Student: Here is the target, prefoldin subunit beta from a Euryarchaeota archaeon: MQNISPKVQNLIAQYQEIAQRLQTFSSQRMSLEMQVKELEQTVNQLEKSGTDDKIYRSAGSILIQTKDKDGLMSELKEHKETLEVRAKSFERQEKQLKERYDSLQKQISKELGSPVDEEEESEAG

And here is the starting binder, a nanobody: EVQLQESGGGLVQAGGSLRLSCAASGSISSFDIIGWYRQAPGKQREVVAVILSSGTPFYVDSVKGRFTISRDNAKNTVYLQMNSLKPEDTAVYYCNVVRTRGGGYEEWGKGTLVTVSS

Modelled complex:
Amino acid sequence: MQNISPKVQNLIAQYQEIAQRLQTFSSQRMSLEMQVKELEQTVNQLEKSGTDDKIYRSAGSILIQTKDKDGLMSELKEHKETLEVRAKSFERQEKQLKERYDSLQKQISKELGSPVDEEEESEAG
Amino acid sequence: EVQLQESGGGLVQAGGSLRLSCAASGSISSFDIIGWYRQAPGKQREVVAVILSSGTPFYVDSVKGRFTISRDNAKNTVYLQMNSLKPEDTAVYYCNVVRTRGGGYEEWGKGTLVTVSS
């Protein structure tokens, strides 16, 4: 009958905490990556616009025509780069937690799966 | 995202039995640790039993020999068979699933109340 010692209870709690933090960082990174993809598509469409196209930018709940295509393009690219930096920061944090998770998973497996082979196996016949 | 719904709680006399179920809205096969926890009034939530992805179950000393955790991946359901219930088993019982693969994920159920009368 396998037992959950206080040490194992603590390891399980740490495992749950790491999983929760990974979930948070991954969700935030994916949201940023979706925004980056949307900005990339917008920049691509704006690059394809011709001199006869009217360009509108969003200002809250309204649209405002702009005549400064190059300025808008620069603004969108800068915003995209900012989001990319933030997304990479979350990605690095996920990688660090993954390393800690791998170590913790091994400890849990050892404590739950291995202790039955301890030195107490010797026979007194 | 997976939603967890516990059921099977209720009032039972000491020595009686209850079977708790935790129905998941999606697949449970990917979780590394699935478990039952309980929280008595004024106390911290504590682990009762866990089952690993291998199917191997583990129990705290206070419930060994009386409780059995099991999982049915085809029905996306986790069970806790509780026999020989004692008044100290009175608590809200929660199921929990956790994995770190796929960007990390942990979810708790809403809980089901178990009351054991003496």

Where do they meet?

Tutor: With each chain numbered sequentially, the binder's CDR2 lies along the target's N-terminal strand, Y59 pairing backbones with target Q2 and I4. Its CDR3 rests on the target's helices, around Y15, Q16, Q23 and Y101. The structures and outcomes here are all computed predictions, not experimental measurements. Each mutant is compared with the reference, the best design so far.

Student: What does L52P do in CDR2?

Tutor: It ranks worse. Binder L52 only grazes target L112, yet the mutant has no reliable pose. Proline restricts the backbone and removes an amide hydrogen, so it may distort the loop.

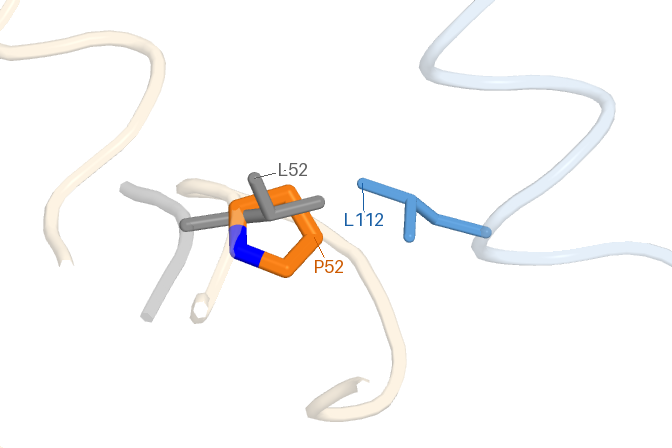
L52P beside target L112, with the old side chain gray, the new one orange and the target blue. Throughout, dashed lines are the polar contacts of just the one model drawn; a bond that most other predictions lack is treated as absent in the text.

Student: And Y59F with E106H?

Tutor: That pair scores below the reference. Besides pairing with the strand, binder Y59 packs on target M1, while binder E106 lies against target Q16 and makes a backbone hydrogen bond to Q23. The mutant cannot be placed with confidence, and either swap could be responsible.

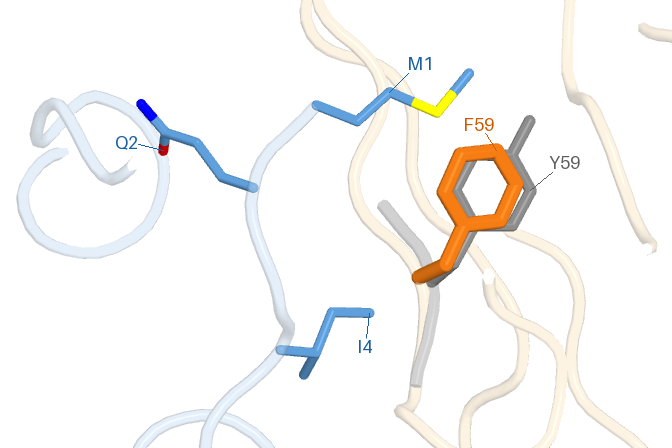
Y59F with target M1, Q2 and I4.

Student: How about V50Y with Y59L?

Tutor: It ranks lower, again without a trustworthy pose. Binder V50 nestles against target I4 and I12, where tyrosine may be too bulky, but the simultaneous loss of the ring at 59 prevents a firm conclusion.

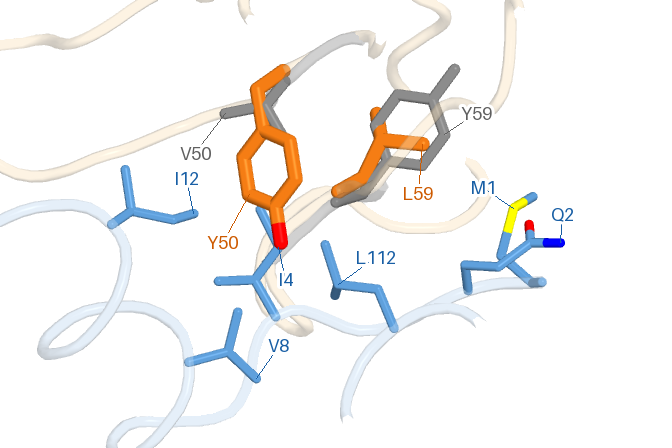
V50Y and Y59L laid onto the earlier pose, near target M1, Q2, I4, I12 and L112.

Student: What about T56N and G103T?

Tutor: The ranking hardly moves. Either residue at binder 56 just brushes target Q2. In CDR3, position 103 gives up a backbone hydrogen bond with target Q23 and packs on S26, possibly an even trade. The starting design remains the reference.

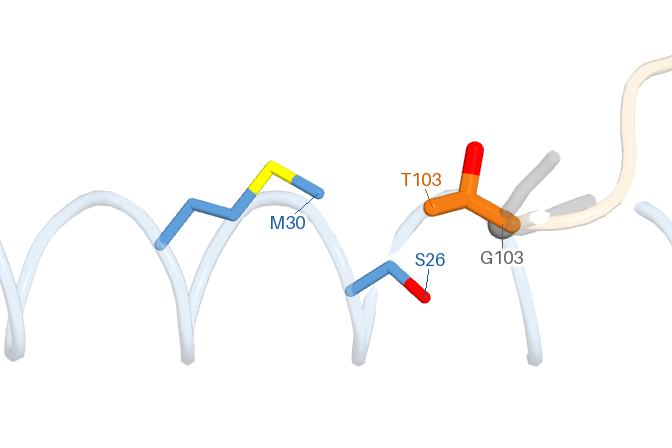
G103T near target S26 and M30.

Student: Suppose CDR3 gets T100M and G104P.

Tutor: That mutant ranks better and becomes the reference. Binder T100 packs on target Y15, A19, L22 and Y101, and hydrogen-bonds to Y101, while G104 makes little contact. Afterward, P104 takes over that packing, and the longer M100 reaches target Q105 and I108 while staying on Y15 and Y101. Covering more of this largely hydrophobic surface plausibly outweighs binder D32 leaving target Y15 and V50 leaving I12, though the swaps share the credit.

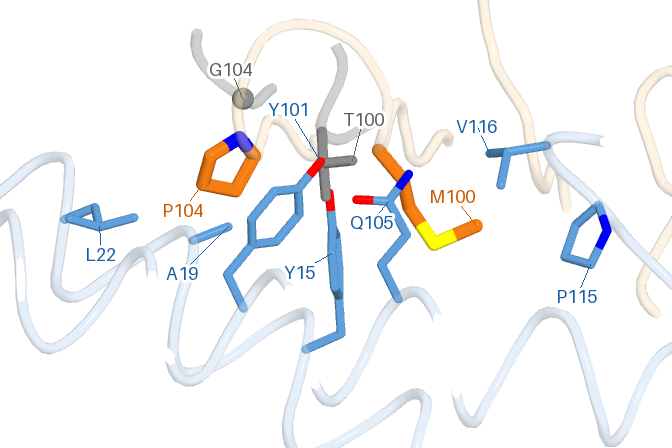
T100M and G104P, with the old binder laid onto the new pose, near target Y15, A19, L22, Y101 and Q105.

Student: And G103Y on top of those?

Tutor: It is predicted to boost binding, so it joins the reference. The glycine now scarcely reaches target Y101. Tyrosine packs on target L22 and S26 and hydrogen-bonds to E94 and the backbone of L22. A ring tipped with a hydroxyl seems suited to this mix of greasy and polar groups.

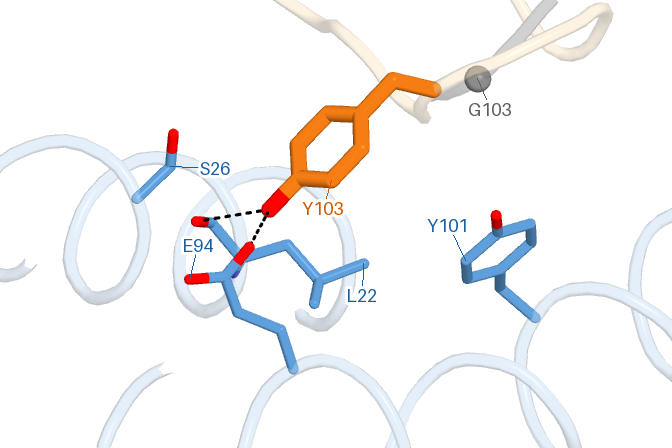
G103Y among target L22, S26, E94 and Y101.

Student: What happens with R99E and M100L?

Tutor: The mutant scores below the reference. Binder 99 goes from skimming target Y15 to bonding with it through the backbone. L100 keeps target Y15 and I108 but trades its packing on Q105 for a backbone hydrogen bond. Binder Y103 loses target S26 and E94, and P104 loses Y15, suggesting a less snug loop.

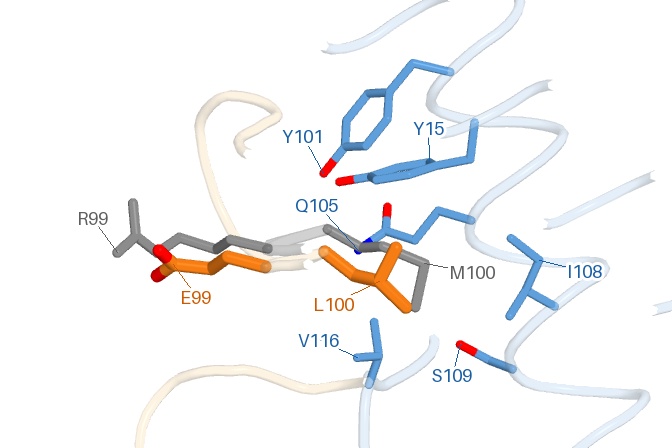
M100L and R99E near target Y15, Y101, Q105 and I108.

Student: How do N96S and Y105F fare in CDR3?

Tutor: They rank worse. Binder 96 still hydrogen-bonds to target Q16, and binder 105 still packs on target Q23. The cost may lie nearby: binder Y103 loses its packing on target L22 and S26 and its bond to E94. Which swap disturbs it is unclear.

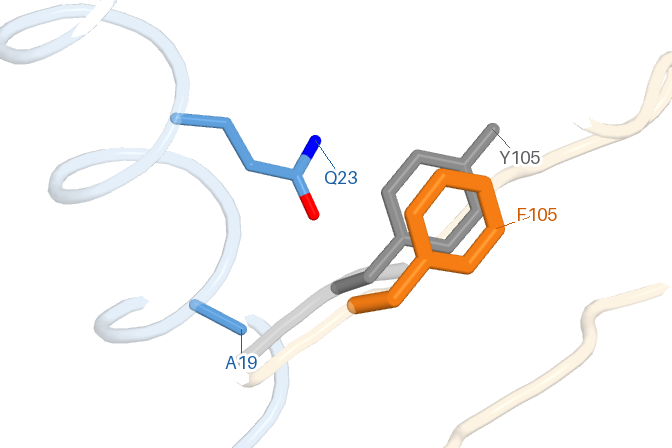
Y105F beside target A19 and Q23.

Student: What about R99I alone?

Tutor: It is predicted to diminish binding. The arginine hardly meets the target, whereas I99 makes backbone hydrogen bonds to target Y15 and Y101. But binder P104 comes off Y15, as it does in the mutant carrying R99E. Arginine may therefore help indirectly, by supporting the loop's shape.

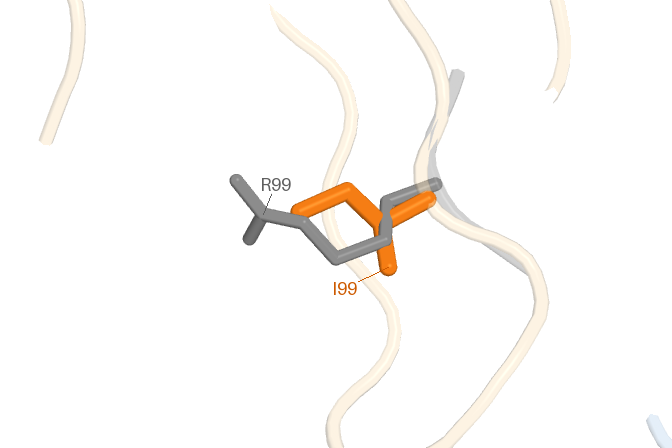
R99I, with no target residue close enough to draw.

Student: And S54R in CDR2?

Tutor: It scores level with the reference and is not kept. The serine has no lasting contact, and arginine only skims target L112 through P115, probably too lightly to matter. Elsewhere, binder V60 gains target I4, while I33 loses I12 and P104 loses Y15.

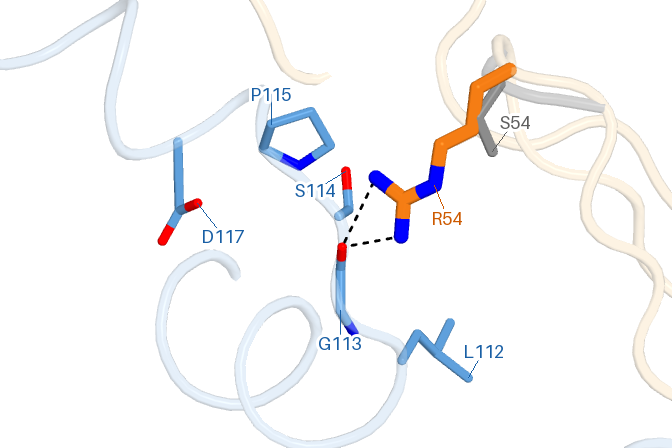
S54R near target L112, G113, S114 and P115.

Student: What do F58Y and Y103R give?

Tutor: A lower rank. Binder Y58 keeps the phenylalanine's packing on target Q2, I4 and L112, adding hydrogen bonds to Q2 and the L112 backbone. R103 bonds to target S26 but gives up the tyrosine's packing and its bonds to L22 and E94. That loss is the likelier cause, although neither swap is isolated.

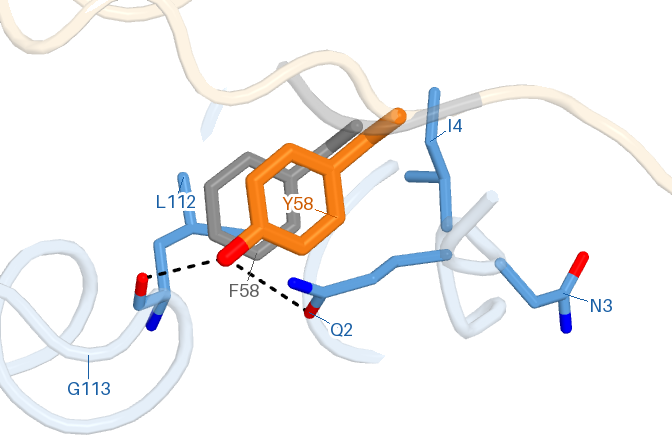
F58Y with target Q2, N3, I4, L112 and G113.

Student: How about N96H?

Tutor: It ranks far worse. Binder N96 hydrogen-bonds to target Q16, and with histidine no dependable pose emerges. Since serine preserves that bond, I suspect the ring is too large for this spot at the base of CDR3.

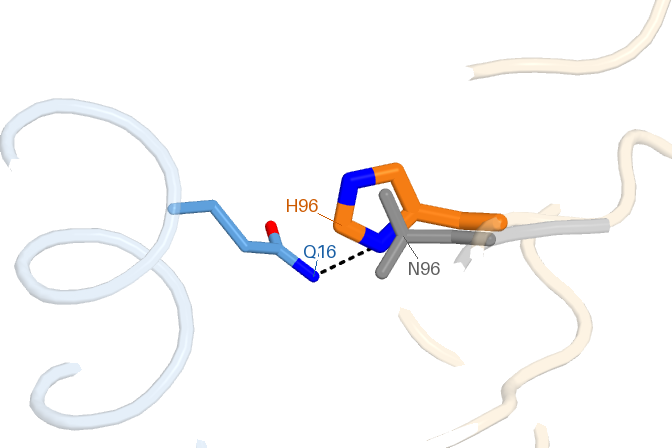
N96H beside target Q16.

Student: And V98L with E106T?

Tutor: This mutant scores above the reference and replaces it. Binder V98 packs on target Y15, and the longer leucine reaches Q16 too. T106 retains the glutamate's contacts with target Q16, A19 and Q23 and adds Q20. The binder's framework residues Y37 and W108 also settle against Q16. Closer packing along this helix probably explains the gain, which belongs to the pair.

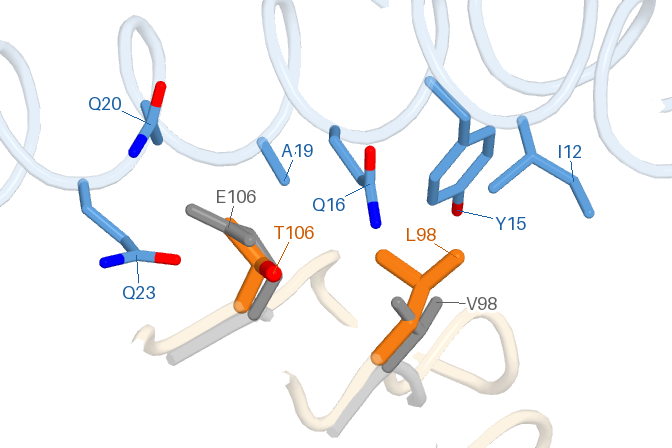
E106T and V98L along target I12, Y15, Q16, A19, Q20 and Q23.

Student: What follows from M100S with P104D?

Tutor: It ranks lower. Binder M100 and P104 cover target Y15, A19, L22, Y101, Q105 and I108, but serine only grazes Q105 and aspartate only Y101. The pose shifts, breaking the bonds from binder D61 to target N3 and from N96 to Q16. Short polar side chains seem poorly matched to this patch.

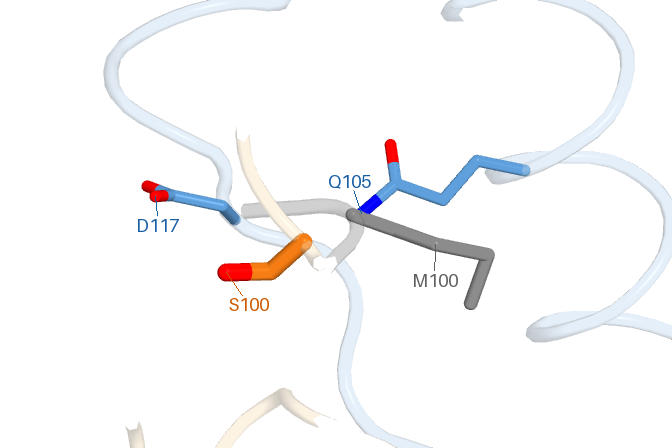
M100S, with the old binder laid onto the new pose, near target Q105 and D117.

Student: What about N96T and R101T?

Tutor: They rank about the same, so the reference stands. Binder T96 keeps the hydrogen bond to target Q16, consistent with a small polar residue fitting there. Binder 101 has only a glancing contact with target Q105, whether charged or neutral.

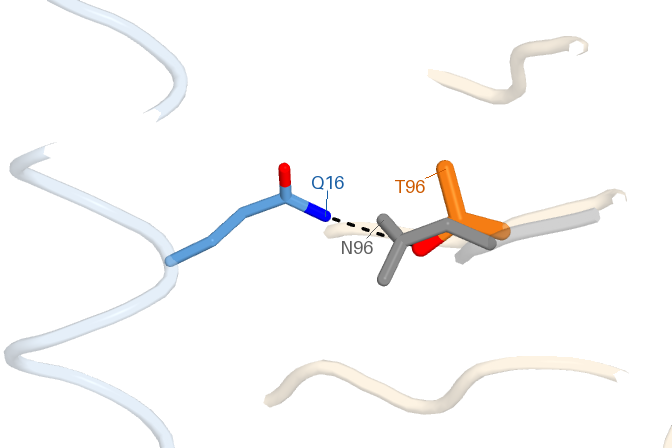
N96T beside target Q16.

Student: And Y59S with L98N?

Tutor: The pair is predicted to diminish binding. Binder S59 still packs on target M1 and pairs with Q2 and I4, so that pairing can form without a ring. N98 keeps target Y15 but loses Q16, and binder M100 loses its backbone bond to Y15. Thinner packing on the helix may be the cost, but the swap at 59 could contribute.

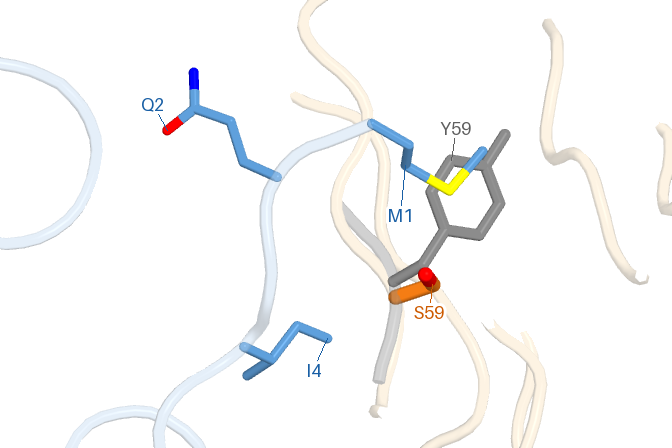
Y59S with target M1, Q2 and I4.

Student: What does P104S do by itself?

Tutor: It scores far below the reference. Binder P104 packs on target Y15, A19, L22 and Y101, and serine retains only Y101. The neighboring binder Y103 also lets go of target L22. Proline likely both fills the patch and holds the loop in position.

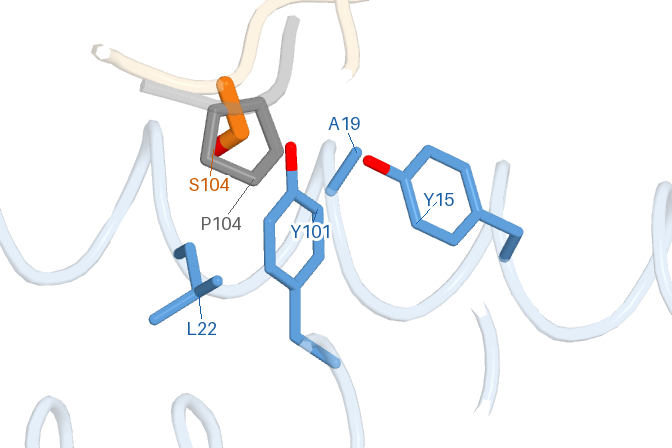
P104S among target Y15, A19, L22 and Y101.

Student: And F58K with P104I?

Tutor: That ranks worse. Binder K58 touches target Q2, I4 and L112 as phenylalanine does, and bonds to the M1 backbone. I104 packs on the same residues as proline, yet binder Y103 loses its bond to the target L22 backbone, and I33 loses I12. Proline's rigidity may matter, or lysine may sit poorly against hydrophobic neighbors; the pair cannot separate these.

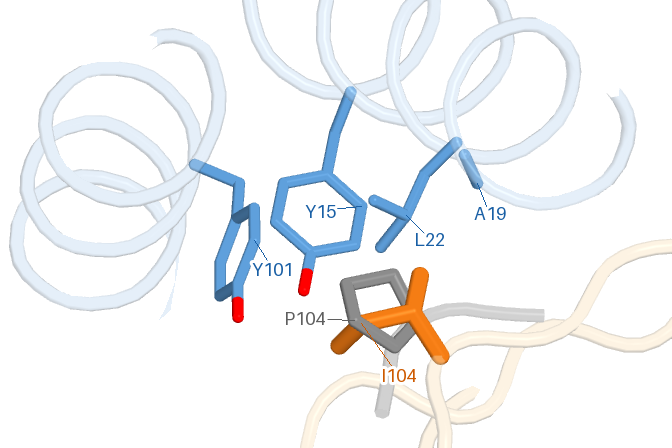
P104I among target Y15, A19, L22 and Y101.

Student: Which design comes out best overall?

Tutor: The one carrying V98L, T100M, G103Y, G104P and E106T, all in CDR3. It ranks far better than the start and has a confidently predicted interface. Its sequence is: EVQLQESGGGLVQAGGSLRLSCAASGSISSFDIIGWYRQAPGKQREVVAVILSSGTPFYVDSVKGRFTISRDNAKNTVYLQMNSLKPEDTAVYYCNVLRMRGYPYTEWGKGTLVTVSS

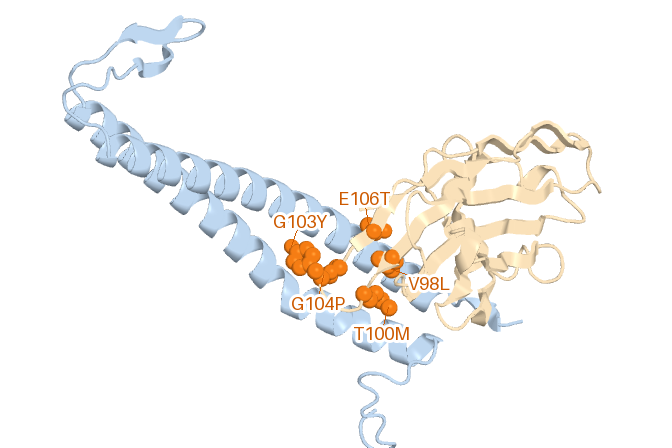
The final complex, with the target pale blue, the binder pale orange and the changed side chains as orange spheres.

Student: So what does this target want from a binder?

Tutor: The predictions favor a CDR3 packed closely on the helices. The clearest cases are binder P104, a rigid nonpolar ring against target Y15, A19, L22 and Y101, and binder Y103, an aromatic whose hydroxyl can reach target E94. With evidence only from paired swaps, they also favor a long hydrophobic M100 extending to target I108, and L98 with T106 around target Q16. Binder 96 suits a small polar side chain that can bond to Q16.

At the target's N-terminal strand, the favored design keeps the backbone pairing of binder Y59, with V50 and F58 covering target I4. Binder 54, 56 and 101 appear more tolerant.

The predictions disfavor short polar residues on the hydrophobic patch, histidine at binder 96, proline at 52 and replacing R99 with isoleucine. Above all, watch the neighbors: several mutants gain hydrogen bonds yet rank lower as packing is lost elsewhere in CDR3.